User: The target is a CsoR family transcriptional regulator from Selenomonadaceae: MPREIQGTAHEHVMPDGTVVSHSHGHTHSHAQTEQVLRRIANVIGHMHGISNMVKEGRDCSDVLIQLSAVNASLRKLKVMILKDHVEHCVVDAIREGDTRTINKLNDALDKMME
The starting antibody Fv is: VH: EVKLVESGGGLVKPGGSLKLSCAASGFTFDDGPMSWVRQTADKRLEWVASILASGLPYYSGSVKGRFTISRDIARNILYLQMSSLRSEDTAMYYCARLNLDDGPSYYWGQGTLVTVSA VL: DVVVTQTPLSLPVSLGDQASISCRSSQSVDPDDEVNILEWYLQKPGQSPKLLIYKVSNRASGVPDRFSGSGSGTDFTLKISRVEAEDLGVYYCFQLYYHRLTFGGGTKLEIK

A model of the two together, with the target as the first chain:
């Protein structure tokens, strides 16, 4: 787990299943936020590179290959964010006995499946 | 723990060729960018080339057309193929990995020395 | 293209002195921009560069509080409030601009 700051606020993957998201009143770690921001920045930089390929008139199939790589990077980022949220939701649900947190986890799972 | 180990440096004549390797471990190899950076005898650091997770390469103007960055994903090796070497290419060549996780922004190897001399 | 200019190139000091190193970039650093990052590195003899300061002013893990970074726009400063022997080496200003890595010329911090 990442570096600790005072907390605020945060879902299981089934083979064909559903996963949810929300966060409440808990410290997000600085390390987890930094990881997400670094990965977002990497995607932005990759997209900037693809923009330059288009401006240079690079072959359409080369551009599509690079866009597919960006999709893969985004999938990994989504999984990372969701895993962190699931961990927080499970902890909050155990602590509070609150099915509302579990329902939000299921909603996020549905969104991942779209 | 991240490790980057460069090899393949040596003495080469101007106009010659040399291929550098960087063996990597401790991270998902094709998940982020990797780079070559060189340090000349006067301690200047110069970016040489980068390769994105996707395989998309970038080169500094000083090496474009002469150097090729590539990798073997199955073996976790980053390469730098150097051709048409000049005396100004003499440097310690470092492998660097952009860290997408917690910790330092970059991981660096210990370097491999390339000397281009008649 | 991005140019990073670092001064002075050599900075002789006595132990316990304050040291100050300047960095100027041709590309303005926007603190809200995650693809345009300014950092400081220290390279001790026989070692690879190690991160000292990231995003202008944040100390990396394990970096003593005698190190501080500041600046905005195109002008940045690294300060060492009381130089110790372990601080000797070459300091580099570094800018990541999308995929381009640009280093300043380096500042050698050495004993008078």
């Amino acid at each position: 787990m990442p570096r600790e700051i005072q907390g605020t606020a945060h879902e299981h993957v089934m083979p064909d299943g559903t996963v949810v998201s929300h966060s409440h009143g808990h410290t997000h770690s600085h390390a987890q936020t930094e990881q997400v921001l670094r990965r977002i920045a990497n995607v932005i930089g990759h997209m900037h590179g693809i923009s330059n390929m288009v401006k240079e008139g690079r072959d359409c199939s080369d551009v599509l290959i690079q866009l597919s790589a960006v999709n893969a990077s985004l999938r990994k980022l989504k999984v990372m964010i969701l895993k962190d949220h699931v961990e927080h939701c499970v902890v909050d649900a155990i602590r509070e006995g609150d099915t509302r947190t579990i329902n939000k986890l299921n909603d996020a799972l549905d969104k991942m499946m779209e | 723990e991240v490790k980057l180990v460069e090899s393949g440096g040596g003495l080469v004549k101007p106009g010659g060729s040399l291929k550098l390797s960087c063996a990597a471990s401790g991270f998902t190899f094709d998940d982020g960018p990797m780079s070559w950076v060189r340090q000349t005898a006067d301690k200047r650091l110069e970016w040489v080339a980068s390769i994105l997770a996707s395989g998309l390469p970038y080169y500094s103007g000083s090496v474009k057309g002469r150097f090729t960055i590539s990798r073997d994903i199955a073996r976790n090796i980053l390469y730098l193929q150097m051709s048409s070497l000049r005396s100004e290419d003499t440097a310690m060549y470092y492998c660097a990995r952009l860290n997408l996780d917690d910790g330092p922004s970059y991981y660096w190897g210990q370097g491999t020395l390339v000397t281009v001399s008649a | 293209d991005v140019v990073v200019t670092q001064t002075p190139l050599s900075l002789p000091v006595s132990l316990g002195d304050q040291a100050s190193i300047s960095c100027r970039s041709s590309q303005s650093v926007d603190p809200d921009d995650e693809v345009n990052i300014l950092e400081w590195y220290l390279q001790k003899p026989g070692q690879s560069p190690k991160l000292l300061i990231y995003k202008v002013s944040n100390r990396a893990s394990g970096v003593p509080d005698r190190f501080s970074g500041s600046g905005s726009g195109t002008d940045f400063t690294l300060k060492i409030s009381r130089v110790e022997a372990e601080d000797l080496g070459v300091y580099y200003c570094f800018q990541l601009y999308y995929h381009r890595l640009t280093f300043g010329g380096g500042t050698k911090l050495e004993i008078k």
Where do they meet?

Advisor: On a helical surface of the target. The heavy chain faces the basic R38, R39 and K76, along with N42, H46, M53 and Q66, while the light chain rests on A41, I44, G45 and H48. Numbering is sequential along each chain. All structures and binding outcomes here are computational estimates, and none has been measured. Each design is compared with the reference, meaning the best so far.

User: Light Y98 lies against target H48. What does Y98F do?

Advisor: The score is about level, so the starting design remains the reference. Phenylalanine keeps H48 and adds target I44, while light H99 loses its hydrogen bond to the target G45 backbone. The hydroxyl seems dispensable.

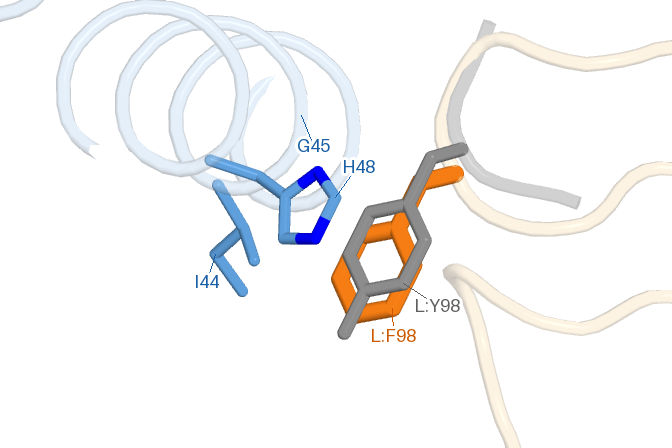
Light Y98F beside I44, G45 and H48, with the old side chain gray, the new one orange and target residues blue. Dashes in these pictures mark polar contacts in a single prediction; the text follows the consensus of the predictions, so the two can differ.

User: Heavy N99 makes a backbone hydrogen bond with target R38. What about N99D?

Advisor: It is expected to enhance affinity and becomes the reference. The aspartate only grazes R38, and heavy G103 loses its bond to that arginine. However, heavy D30 gains a salt bridge with target K76, light H99 engages target N42, and heavy D102 no longer crowds the like-charged target E34. Added negative charge may suit this basic patch, with small shifts elsewhere contributing.

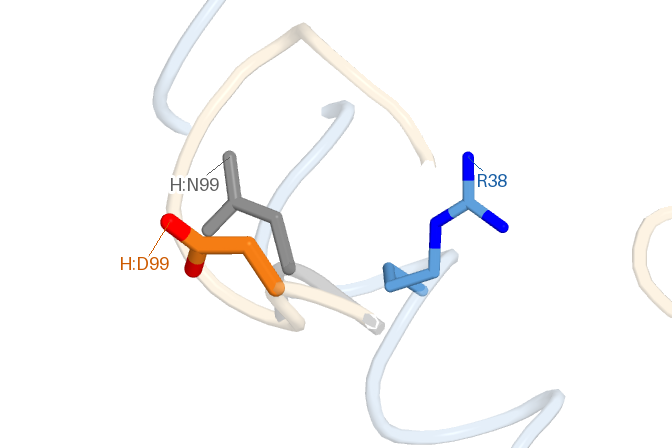
Heavy N99D with target R38.

User: Light I37 has no consistent contact with the target. How does I37L fare?

Advisor: This design is superior by the score, and the mutation is carried forward. Leucine makes no consistent contact either, so the interface offers no direct explanation. It may help position the first light-chain loop.

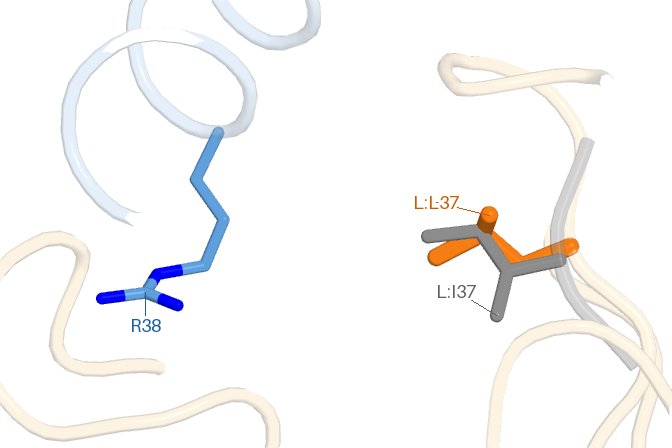
Light I37L with target R38.

User: Light E34 brushes target L37 and A41. What happens with E34Q?

Advisor: It is expected to reduce affinity sharply and is dropped. Glutamine packs against L37, and nothing in its contacts accounts for so large a loss.

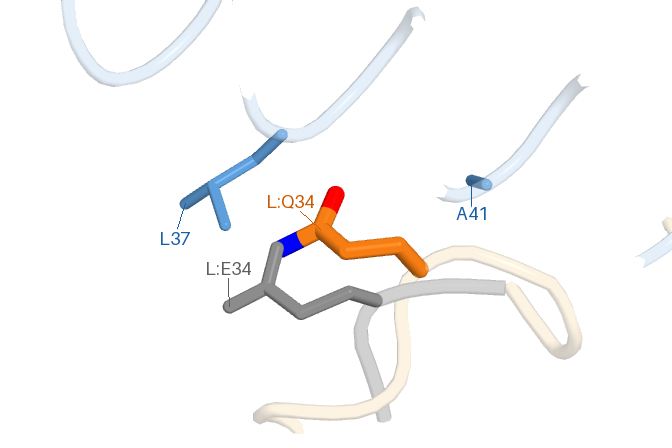
Light E34Q with target L37 and A41.

User: And heavy G103I, at a glycine that now only skims target R38?

Advisor: By the score it is far inferior, so the glycine stays. Isoleucine meets target E34, heavy D102 gains a backbone bond to R38, and heavy Y58 settles against target G49. Despite those additions, a bulky, branched residue may distort a loop that relies on glycine's flexibility.

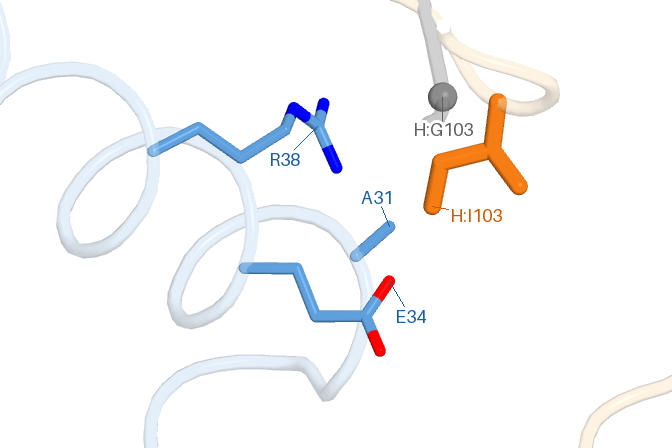
Heavy G103I with target A31, E34 and R38.

User: Back at light E34, with its faint touch on target L37 and A41, what does E34Y give?

Advisor: Expected affinity is essentially unchanged, and so is the reference. The ring lies against target L37 and R38. Since tyrosine is also uncharged, losing the charge cannot alone explain the glutamine result.

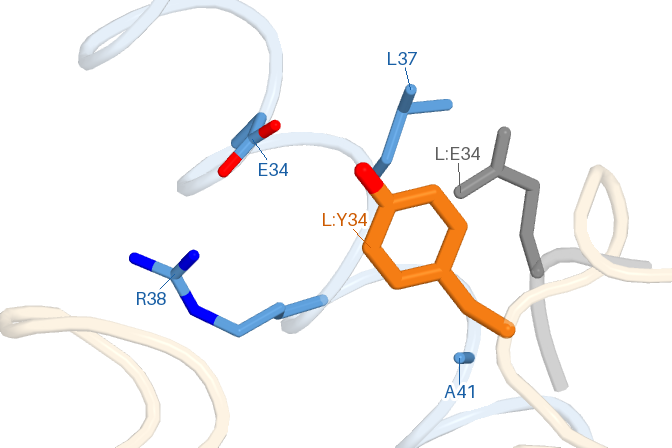
Light E34Y with target E34, L37, R38 and A41.

User: What about light E34Y/Y98F, replacing the residues by target L37 and A41 and against H48?

Advisor: The pair roughly ties with the reference and is not kept. Light Y34 hydrogen-bonds to target E34 and packs against it, L37 and R38, while light F98 retains H48. Light K55 also forms a salt bridge with target E34. The extra contacts bring no clear predicted benefit.

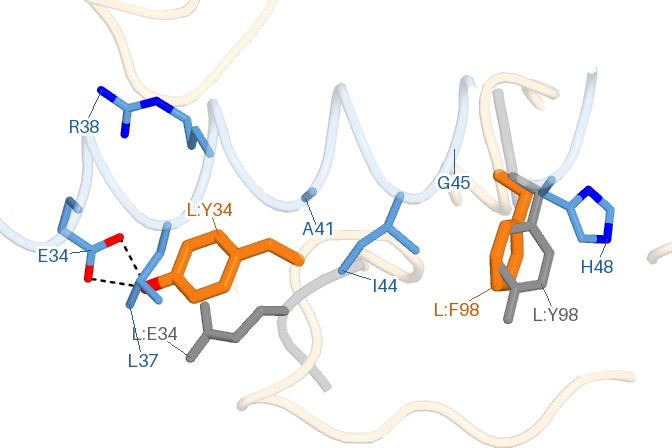
Light E34Y/Y98F with target E34, L37, R38, A41, I44, G45 and H48.

User: Heavy D102 grazes target R38, and light Y98 rests on H48. How does heavy D102G/light Y98F compare?

Advisor: It is inferior by the score and is set aside. The glycine brushes target E34, Q35 and R38, and the phenylalanine covers I44, G45 and H48. Backbone bonds to R38 are reshuffled, heavy S54 loses its backbone bond to target Q66, and heavy D101 loses its salt bridge with target R39. Y98F has been neutral elsewhere, which points toward D102G, though that mutation is not tested alone.

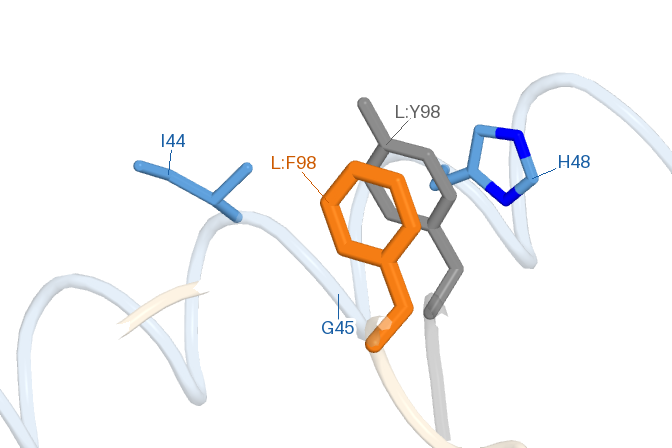
Light Y98F with target I44, G45 and H48.

User: Heavy S54 hydrogen-bonds to target H46 and Q66. What if S54P joins light Y98K, at the H48 contact?

Advisor: A large reduction in affinity is expected, and neither is kept. The model cannot place this antibody reliably, so its contacts are unknown. Proline would remove the serine's hydroxyl and constrain the backbone, while lysine would put a charge where a ring packs. Either or both could be responsible.

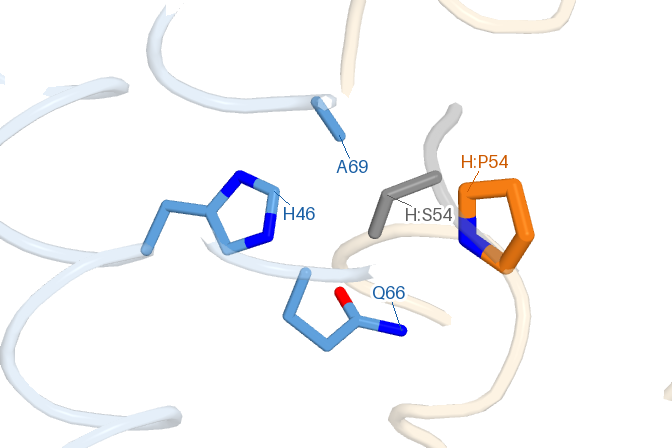
Heavy S54P with target H46, Q66 and A69.

User: Heavy F29 makes no regular target contact, and light E34 skims L37 and A41. What of heavy F29D/light E34Y?

Advisor: Together they are expected to enhance affinity, and both enter the reference. Heavy D29 just reaches target R39. Light Y34 hydrogen-bonds to target E34 and packs against it and L37, and the light K55 salt bridge reappears. Because E34Y alone is neutral, F29D probably matters, by itself or through the pairing, perhaps by adding negative charge near R39.

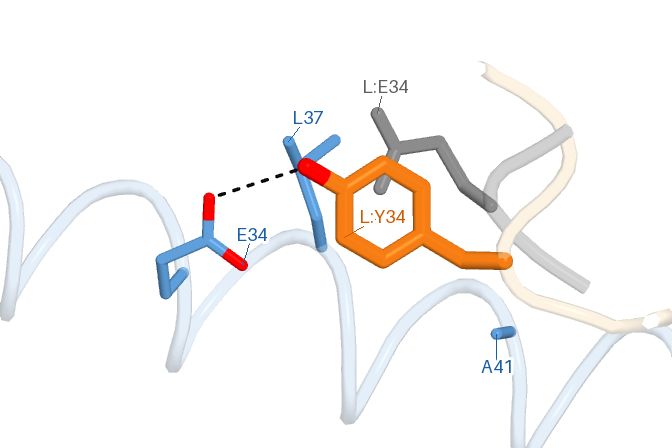
Light E34Y with target E34, L37 and A41.

User: Heavy L100 packs against target R39 and N42, and its backbone bonds to R38. What does L100R do?

Advisor: The score marks it as inferior, so leucine stays. Arginine retains the packing but brings its positive charge close to R39, and heavy D101 loses a backbone bond to R38. Repulsion is the likely cause.

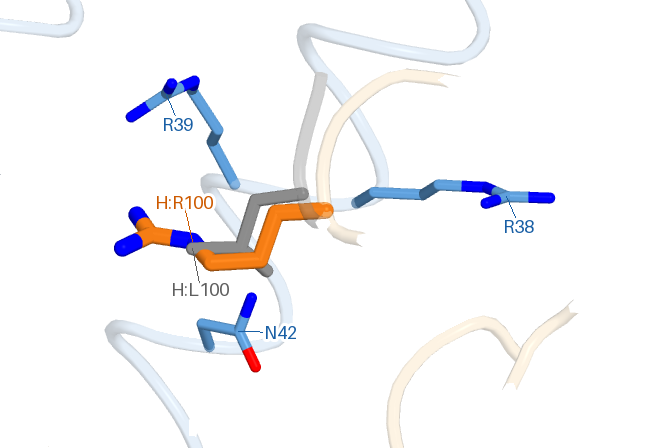
Heavy L100R with target R38, R39 and N42.

User: Light V35 sits against target A41 and I44. How about V35A?

Advisor: It makes little difference to the score and is not adopted. Alanine reaches both residues, although heavy D101 again loses its backbone bond to R38. A smaller nonpolar side chain appears sufficient here.

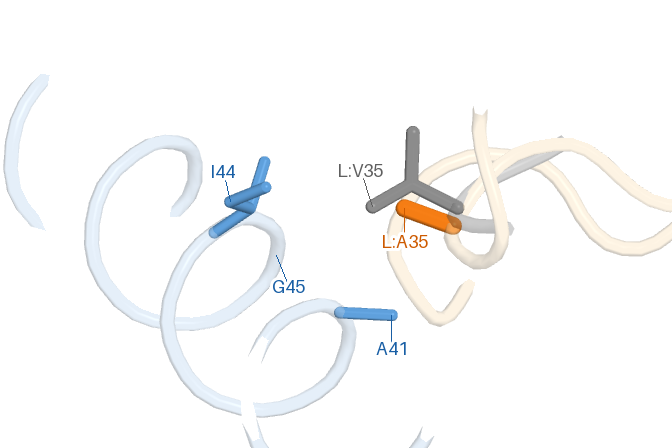
Light V35A with target A41, I44 and G45.

User: Heavy D31 forms salt bridges with target R39 and K76. What follows from D31P?

Advisor: This mutation is expected to reduce affinity, so the aspartate remains. Proline has no lasting target contact. Heavy D30 picks up a bridge to R39, but that apparently cannot replace the two lost, and proline may also strain the loop.

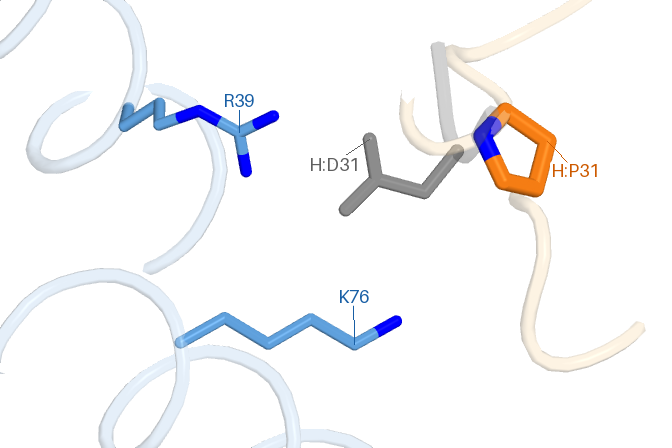
Heavy D31P with target R39 and K76.

User: Heavy Y58 lightly touches target G45, H46 and G49. And Y58F?

Advisor: No real change in affinity is expected, and the reference stands. Phenylalanine packs against G49, and the hydroxyl seems to contribute little.

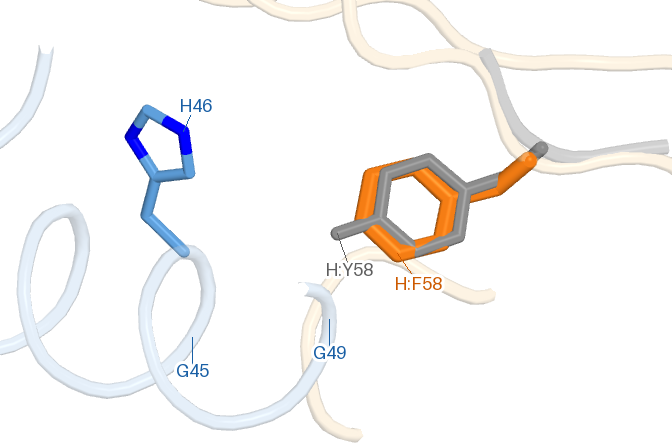
Heavy Y58F with target G45, H46 and G49.

User: What does light Y98L do in place of the ring against target H48?

Advisor: It scores about the same, so tyrosine is retained. Leucine contacts both I44 and H48 of the target, suggesting that this position does not require an aromatic ring.

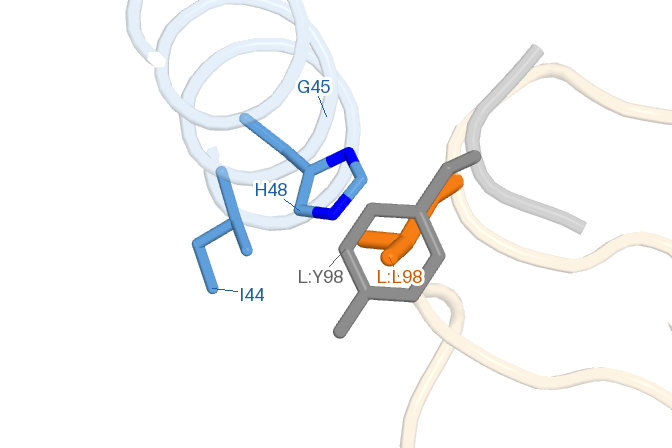
Light Y98L with target I44, G45 and H48.

User: Which design is best overall?

Advisor: The one carrying heavy F29D/N99D and light E34Y/I37L. It is far superior to the start by the score, and its interface is predicted with confidence.
Its sequence is: VH: EVKLVESGGGLVKPGGSLKLSCAASGFTDDDGPMSWVRQTADKRLEWVASILASGLPYYSGSVKGRFTISRDIARNILYLQMSSLRSEDTAMYYCARLDLDDGPSYYWGQGTLVTVSA VL: DVVVTQTPLSLPVSLGDQASISCRSSQSVDPDDYVNLLEWYLQKPGQSPKLLIYKVSNRASGVPDRFSGSGSGTDFTLKISRVEAEDLGVYYCFQLYYHRLTFGGGTKLEIK

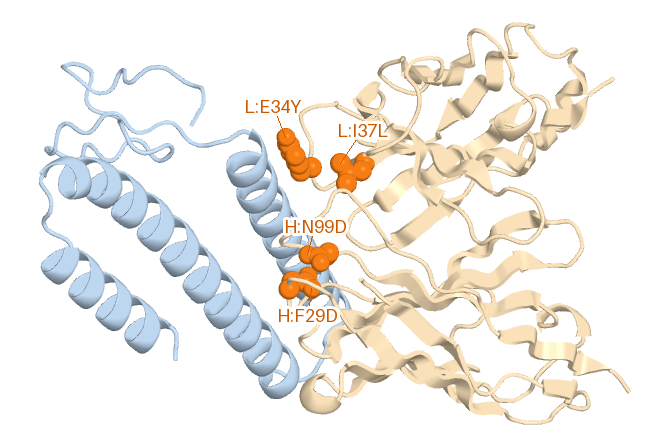
The whole final complex, with the target pale blue, the antibody pale orange and the side chains that differ from the start as orange spheres.

User: What does this target want from a binder?

Advisor: The predictions favor acidic residues facing target R38, R39 and K76. Heavy D30, D31 and D101 supply the salt bridges, with D29 and D99 nearby. Heavy L100 provides uncharged packing against target R39 and N42. Further along, heavy S54 offers a small hydrogen-bonding side chain to target H46 and Q66, flanked by nonpolar heavy L52 and L56.

On the light chain, Y34 and K55 meet target E34, H99 meets N42 and G45, and leucine is preferred to isoleucine at position 37. Light 35 accepts valine or alanine against target A41 and I44, and light 98 accepts tyrosine, phenylalanine or leucine against H48.

The predictions argue against positive charge at heavy 100, proline at heavy 31, bulk at heavy 103 and glutamine at light 34. Heavy D102G, heavy S54P and light Y98K also warrant caution, though each appears only in a pair.